The target is a type II toxin-antitoxin system RelE/ParE family toxin from Alphaproteobacteria.

Target sequence: MEKDGTRPGVLDDRAIRTECGRPRMRLKAGDGFDKFLLTVGPGQCRAGCAGMSHLLTGPAERDILDILRTTRTRFGTAQLRTYAMLIDRAIHMVAEDPGRPGMLPRPELGPDVRLFHLELAAGRRGAAAHCLYYTTGLLPDGTVGTIILRVLHEGMEPRRKVARSLTGLAS

Starting minibinder: MPKPKSEVFFIEIAGRPYLAIDNYVIDELQLYKLDGPLSEEERRAVAAEGERLLRRQEEEYNA

The two are predicted to dock like this:
Amino acid sequence: MEKDGTRPGVLDDRAIRTECGRPRMRLKAGDGFDKFLLTVGPGQCRAGCAGMSHLLTGPAERDILDILRTTRTRFGTAQLRTYAMLIDRAIHMVAEDPGRPGMLPRPELGPDVRLFHLELAAGRRGAAAHCLYYTTGLLPDGTVGTIILRVLHEGMEPRRKVARSLTGLAS
Amino acid sequence: MPKPKSEVFFIEIAGRPYLAIDNYVIDELQLYKLDGPLSEEERRAVAAEGERLLRRQEEEYNA
């Protein structure tokens, strides 16, 4: 029987560096799985190292993970996979064309803030209940691209949540 | 309604791969962010280790 709670993740939050010096992965704390990932997948910095087209902010990432956890609990793994794919598709759609048909400008939420309802990525009315809030700005690689600020249920009040995400970018 | 089964799989969010461990024995979805694309061999190895972690979690829960 392993000891409970002792040093399972002394190295848990360490970034694995690639040959290019970029962090390879960020691992969840708590067990020996982190050490496995350090030994299995050495980073490759090859001809496929393309620049970013978008940035998923910390708040937006947390929104998505929470949505997926809720989807799993209510509807099961098949819907989890489907909804993850839908969110990914919507993000790529607004990254490719930030002014695409169906987006709504939301300048009251912040400079160049826009809204895109996920049902528009599904191609079927009622297939999604969340809205993607995004802006355009400077990405960490120095290029201009799409910044995903939040992913919120359509019934949520967005002002404070979007403002908090924008403040996080400035710091 | 069918009983949900625990499983290990990959999802992609905003161009980033995640390993998902969906453990219905402990009622927990675990998501591990992966660094960049993995080769097919690396994916199989990561998934296999995910399966081992899932089994260990189930054993510890039942102990």

All structures and binding outcomes here were computed, and none was tested by experiment.

## Step 1: Positions 12, 22 and 29

Here's what mutating glutamate 12 to arginine, aspartate 22 to serine and leucine 29 to proline did to this binder: it sharply lowered predicted affinity. No reliable pose emerged. The binder's Asp22 had formed a salt bridge with target Arg72, and its Leu29 had rested against target Arg69, Arg72 and Leu80, while its Glu12 hardly reached the target. Serine lacks the charge and proline disrupts strands, so either could have contributed.

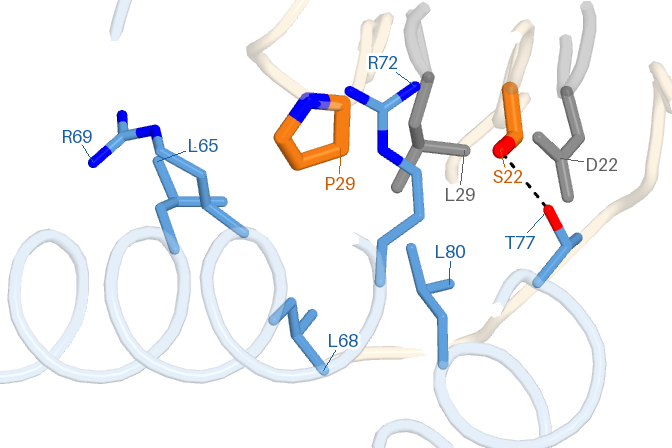
Leucine 29 to proline and aspartate 22 to serine near target Arg69, Arg72, Thr77 and Leu80, with old side chains gray, new ones orange and target residues blue. Dashes in these pictures mark polar contacts in a single prediction; the discussion ignores those that don't recur across predictions.

## Step 2: Position 14

By the model's reckoning, the alanine 14 to histidine variant was a weaker binder than the running best, still the starting design. The binder's Ala14, in a loop, had touched target Leu56 and Ile91 and made backbone hydrogen bonds to target His54 and Asp88. A ring may have crowded that close approach, though the variant's placement was uncertain.

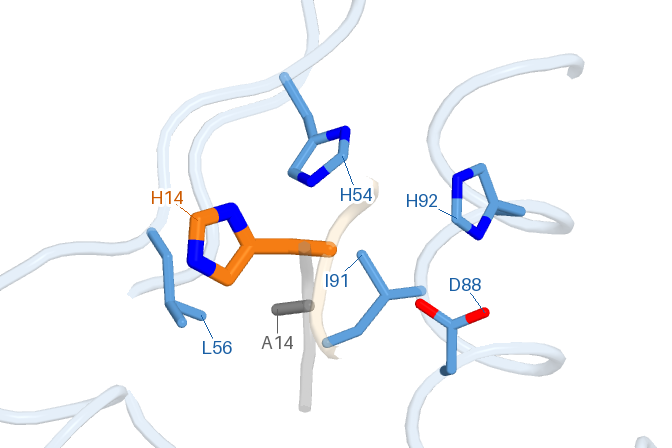
Alanine 14 to histidine beside target His54, Leu56, Asp88 and Ile91.

## Step 3: Positions 9, 49 and 57

What mutating phenylalanine 9 to tyrosine, glutamate 49 to tyrosine and glutamine 57 to methionine did, basically, was greatly reduce predicted binding, leaving no trustworthy pose. Of these binder residues, only Phe9 had held steady contacts, with target Thr77, Leu80 and Arg81. An added hydroxyl might fit poorly there, but the two helix mutations could also have mattered.

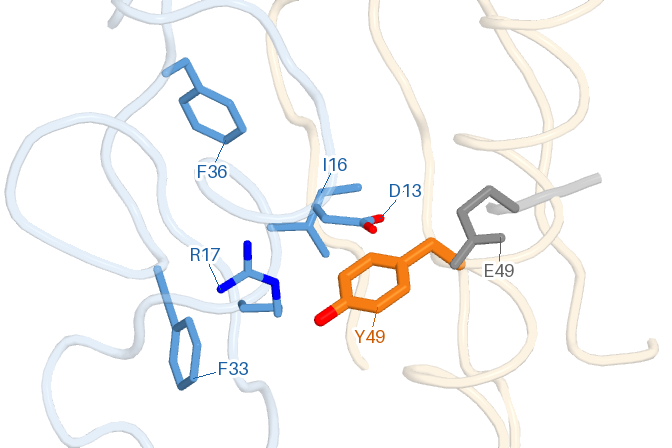
Glutamate 49 to tyrosine, with target Ile16, Arg17, Phe33 and Phe36.

## Step 4: Position 27

Changing aspartate 27 to tyrosine sent predicted affinity far down, and the model could not place the binder with confidence. On the binder's third strand, Asp27 had made a salt bridge with target Arg72. Tyrosine is bulky and neutral, so the result suggested that a small acid mattered here.

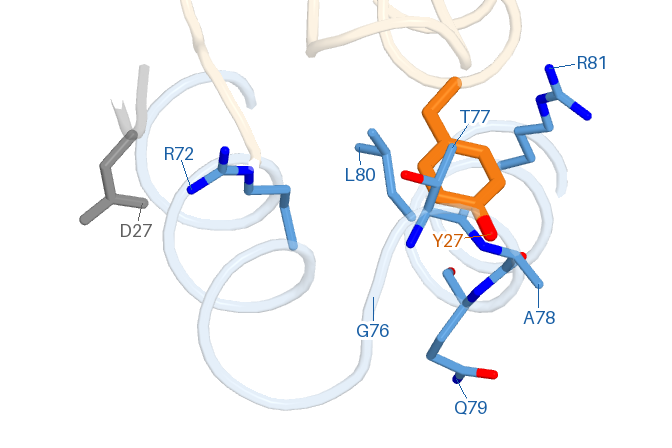
Aspartate 27 to tyrosine, laid onto the earlier pose near target Arg72 and Thr77.

## Step 5: Positions 29, 32 and 34

The variant with leucine 29 to alanine, tyrosine 32 to serine and leucine 34 to isoleucine was modelled as much weaker than the running best, with no dependable pose. The binder's Leu29 had lain against target Arg69, Arg72 and Leu80, and its Tyr32 against target Phe33, while its Leu34 was marginal. Shrinking the first two probably removed useful nonpolar surface, though neither was tested alone.

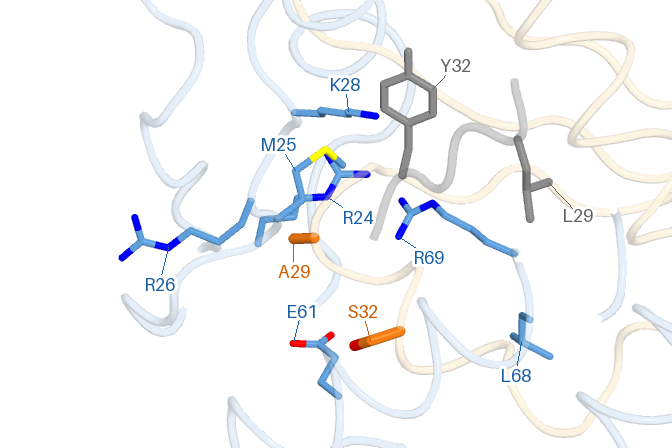
Tyrosine 32 to serine and leucine 29 to alanine, overlaid on the earlier pose with target Met25, Leu68 and Arg69.

## Step 6: Positions 19, 22 and 29

Together, leucine 19 to phenylalanine, aspartate 22 to valine and leucine 29 to valine cut predicted binding heavily. The pose was unresolved. The binder's Leu19 had touched target Phe33, and its Asp22 and Leu29 had both met target Arg72. Valine cannot supply Asp22's salt bridge or its side-chain hydrogen bonding, a plausible cost that could not be separated from the other mutations.

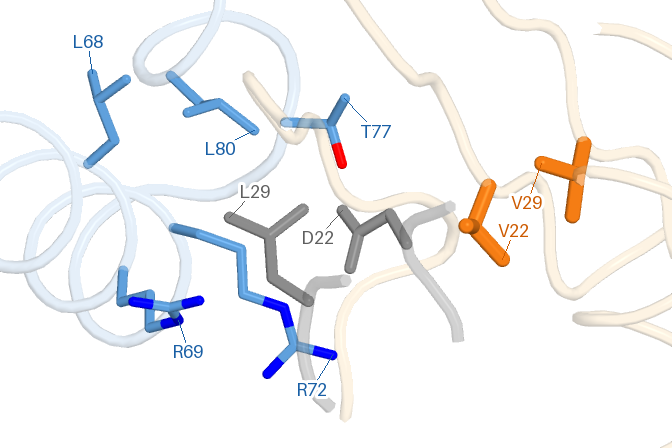
Leucine 29 and aspartate 22, each to valine, placed on the earlier pose near target Arg69, Arg72, Thr77 and Leu80.

## Step 7: Position 29

Here's what leucine 29 to isoleucine did on its own: it lowered predicted affinity steeply. Isoleucine is as large and as nonpolar as leucine, so the binder's fit against target Arg69, Arg72 and Leu80 may have been sensitive to shape. Without a credible new pose, the contacts could not explain the drop.

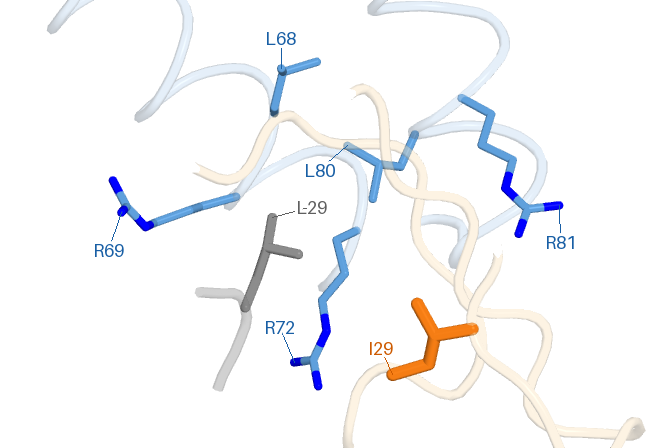
Leucine 29 to isoleucine, superimposed on the earlier pose beside target Arg69, Arg72 and Leu80.

## Step 8: Position 9

By the model's reckoning, the phenylalanine 9 to tryptophan variant was far weaker than the running best. The binder's Phe9, on its first strand, had nestled against target Thr77, Leu80 and Arg81. Tryptophan's double ring may not have suited that surface, although no firm pose was available to show why.

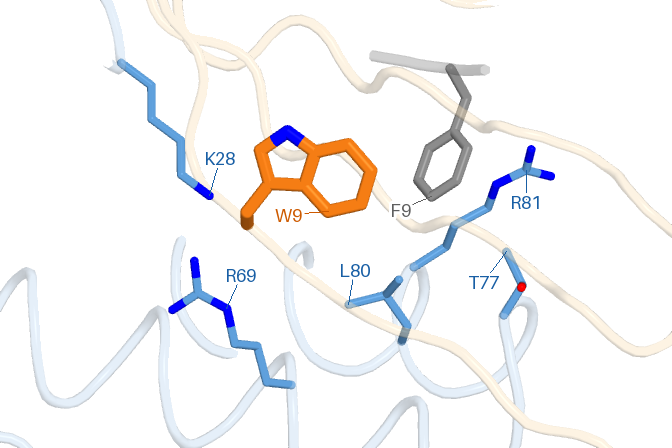
Phenylalanine 9 to tryptophan, laid onto the earlier pose near target Thr77, Leu80 and Arg81.

## Step 9: Positions 14, 22 and 29

What alanine 14 to glycine, aspartate 22 to glutamine and leucine 29 to glutamine did was reduce predicted binding drastically and leave the pose in doubt. The binder lost a methyl group beside target Leu56 and Ile91, an acid beside target Arg72 and a nonpolar side chain beside target Leu80. No single loss could be blamed.

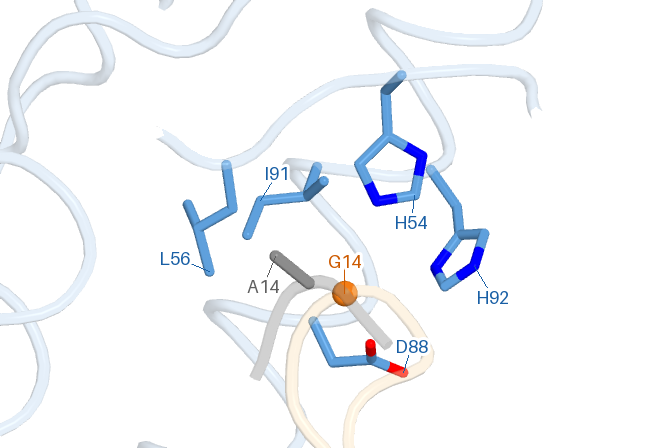
Alanine 14 to glycine, with target His54, Leu56, Asp88 and Ile91.

## Step 10: Positions 7, 9 and 13

Mutating glutamate 7 to aspartate, phenylalanine 9 to methionine and isoleucine 13 to lysine pulled predicted affinity far down, with no convincing pose. Along the binder's first strand, Glu7 had paired with target Arg81, Phe9 had covered target Leu80, and Ile13 had met target Ile64. A shorter acid, a missing ring or a charge against a nonpolar surface could each have hurt.

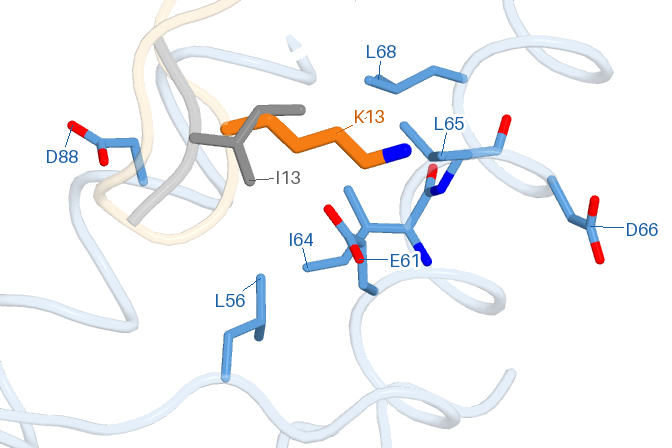
Isoleucine 13 to lysine, overlaid on the earlier pose near target Leu56, Glu61 and Ile64.

## Step 11: Position 31

The leucine 31 to phenylalanine variant was computed to be a much stronger binder than the starting design, and it became the running best. On the binder's third strand, Leu31 had reached only target Leu65. Phe31 also met Leu68 and Arg69 on the same target helix, suggesting that the broad ring covered surface that leucine had left open.

The pose shifted too, bringing binder Tyr18 against target Glu61, binder Asp35 against target Arg46, and binder Glu42 against target Phe36.

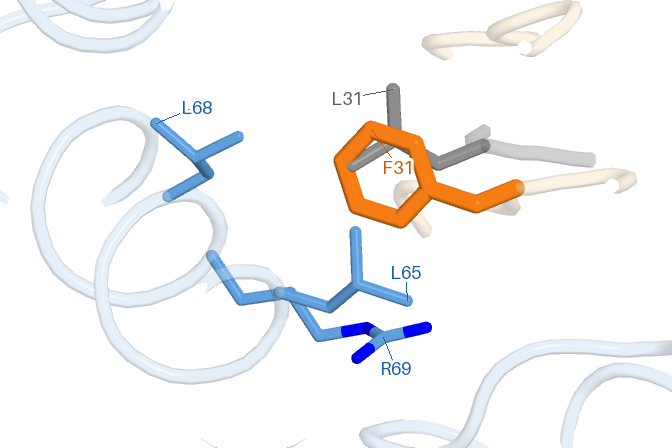
Leucine 31 to phenylalanine beside target Leu65, Leu68 and Arg69.

## Step 12: Positions 7, 14 and 53

Glutamate 7 to glutamine, alanine 14 to glycine and leucine 53 to isoleucine together boosted predicted binding, and all three were carried forward. The binder's Glu7 had by now only grazed the target, whereas Gln7 settled against target Thr77. The binder's Gly14 gave up side-chain packing but kept the backbone hydrogen bonds to target His54 and Asp88, and neighboring Gly15 gained one to that aspartate.

In the shifted pose, target Leu27 lost binder position 53 but picked up binder Glu49, and binder Leu19 left target Phe33. Glycine may have let the loop sit better, but no mutation's share was isolated.

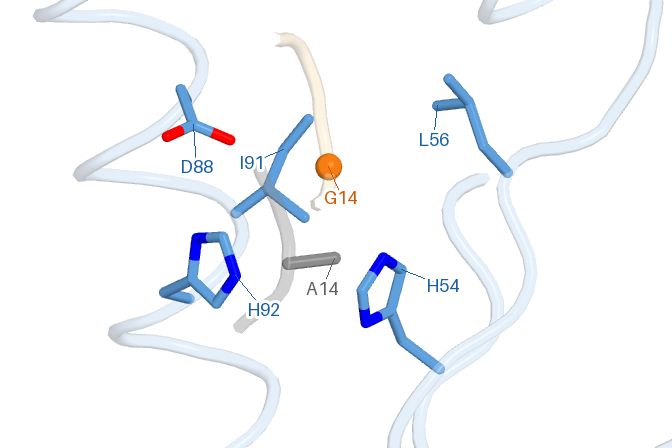
Alanine 14 to glycine near target His54, Leu56, Asp88 and Ile91.

## Step 13: Position 14

Here's what glycine 14 to histidine did to this binder: it sharply lowered predicted affinity. The new ring touched target His54, Leu56 and Ile91, but the backbone hydrogen bond to that histidine disappeared. As the pose moved, so did the backbone bonds from binder Gly15 to target Asp88 and from binder Lys33 to target Leu38. As in step 2, bulk seemed unwelcome in this loop, even though it added packing.

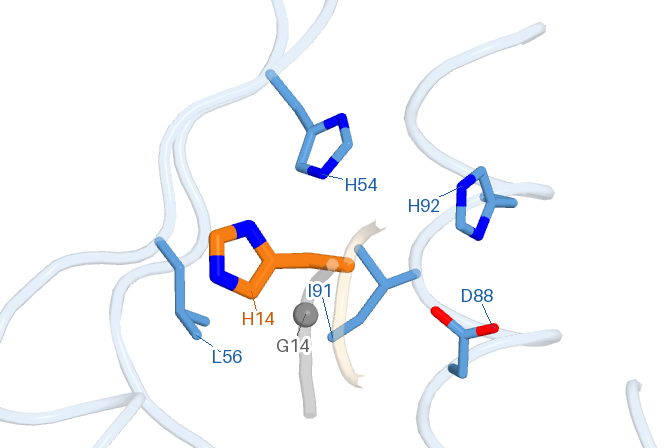
Glycine 14 to histidine among target His54, Leu56, Asp88 and Ile91.

## Step 14: Positions 7, 33 and 42

By the model's reckoning, the variant with glutamine 7 to isoleucine, lysine 33 to aspartate and glutamate 42 to aspartate was far weaker than the running best. It adopted a different pose, with binder Ile7 over by target His54, Ile91 and His92.

The binder's Lys33 had formed a salt bridge with target Glu61, whereas Asp33 made a backbone hydrogen bond to target Arg69. Binder position 42 lost its contact with target Arg24. Charge reversal beside the target's Glu61 was a likely contributor, though not one tested alone.

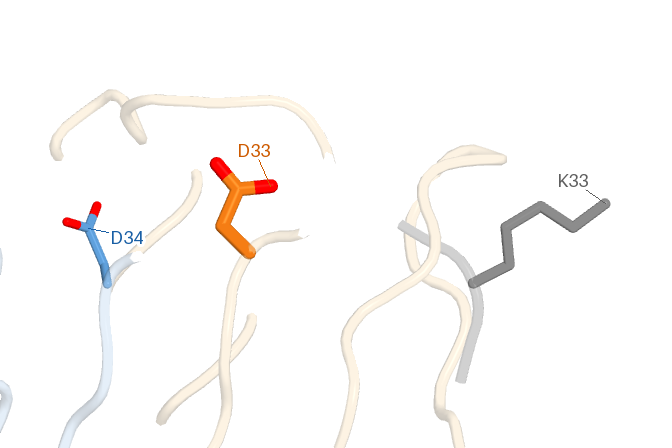
Lysine 33 to aspartate near target Asp34, with the old binder laid onto the new pose.

## Step 15: Position 7

What glutamine 7 to threonine did, basically, was leave predicted binding about as it was, so glutamine stayed. The binder's Gln7 had leaned on target Thr77, which the shorter threonine only brushed in a shifted pose. That contact apparently contributed little.

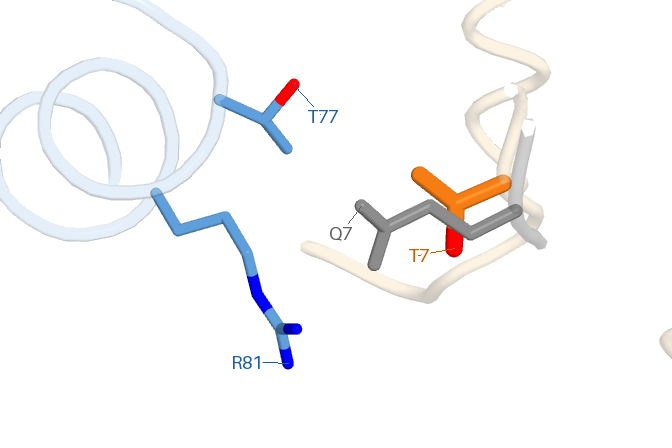
Glutamine 7 to threonine, with target Thr77 and Arg81.

## Step 16: Position 29

Mutating leucine 29 to valine raised predicted affinity and gave a new running best. The binder's Val29 still met target Arg69, Arg72 and Leu80, though the backbone hydrogen bond to target Arg69 was gone. The pose shifted, and binder Lys33 gained packing against target Glu61.

These contacts did not fully explain the gain. Valine had appeared with other mutations in step 6, and isoleucine had fared badly in step 7, both before binder Phe31 arrived. Perhaps a smaller side chain suited the space beside that ring.

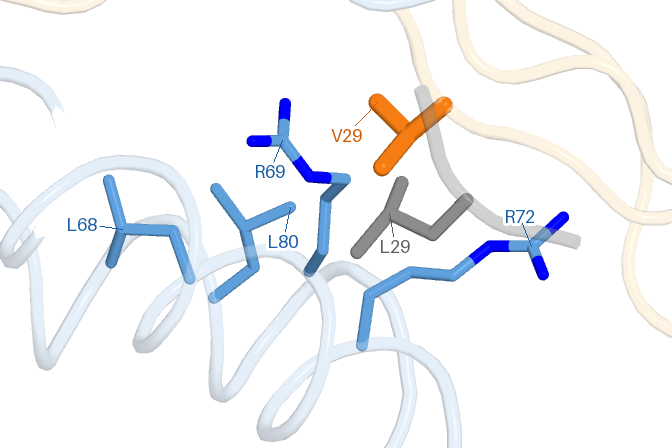
Leucine 29 to valine beside target Leu68, Arg69, Arg72 and Leu80.

## Step 17: Positions 28, 31 and 46

The variant with glutamate 28 to tryptophan, phenylalanine 31 to valine and valine 46 to isoleucine was predicted to bind far more weakly than the running best. The binder's Phe31 had spanned target Leu65, Leu68, Arg69 and Leu80, but Val31 kept only the first. Binder position 28 still scarcely reached target Arg72, and position 46 traded target Ile16 for Met25.

In the shifted pose, binder Val29 lost target Arg69 and Leu80, and binder Asn23 lost its backbone bond to target Arg72. Given step 11, removing the ring was the likeliest cause, though it was not isolated here.

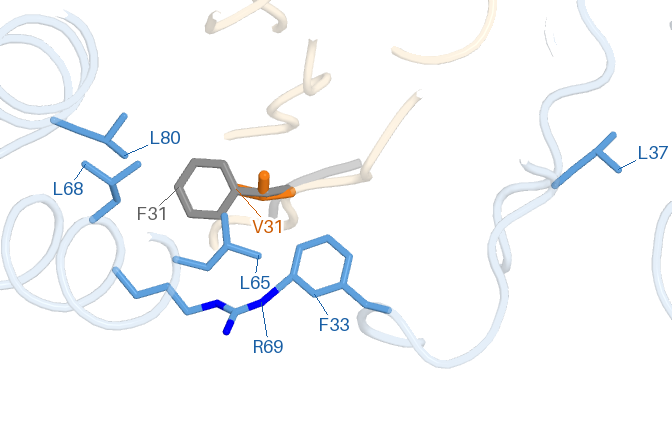
Phenylalanine 31 to valine near target Leu65, Leu68, Arg69 and Leu80.

## What this target wants

The best design overall came from step 16. It carried Gln7, Gly14, Val29, Phe31 and Ile53, had a confidently modelled interface, and was predicted to bind far better than the start.

Final sequence: MPKPKSQVFFIEIGGRPYLAIDNYVIDEVQFYKLDGPLSEEERRAVAAEGERILRRQEEEYNA

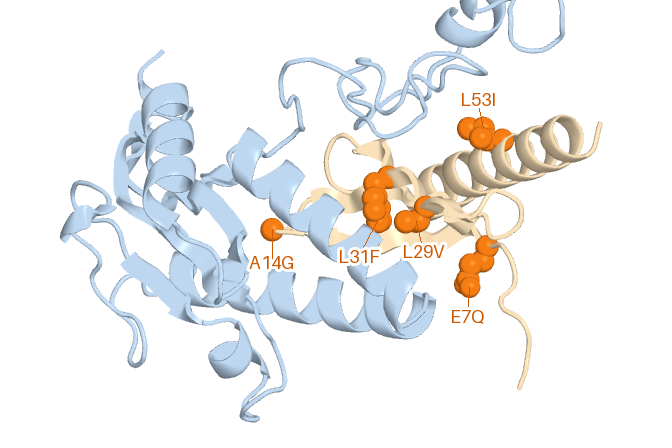
The final complex, with the target pale blue, the binder pale orange and side chains that differ from the start as orange spheres.

The predictions favored nonpolar side chains of the right size against the target's helices. The clearest case was phenylalanine at binder position 31, covering target Leu65, Leu68, Arg69 and Leu80, with valine beside it at 29. Binder Phe9, Ile11 and Ile13 extended that surface to target Arg81, Ala84 and Ile64.

Around this core, the favored designs kept binder Asp22 and Asp27 paired with target Arg72, and binder Lys33 and Tyr18 with target Glu61. A small residue at binder position 14, next to Gly15, let the loop's backbone hydrogen-bond to target His54 and Asp88. Binder position 7 accepted either glutamine or threonine.

In the binder, the predictions argued against histidine at 14, tryptophan at 9, tyrosine at 27 and, at least in the starting design, isoleucine at 29. On the weaker evidence of combined mutations, they also discouraged removing the acid at 22, reversing the charge at 33 or shrinking the side chain at 31.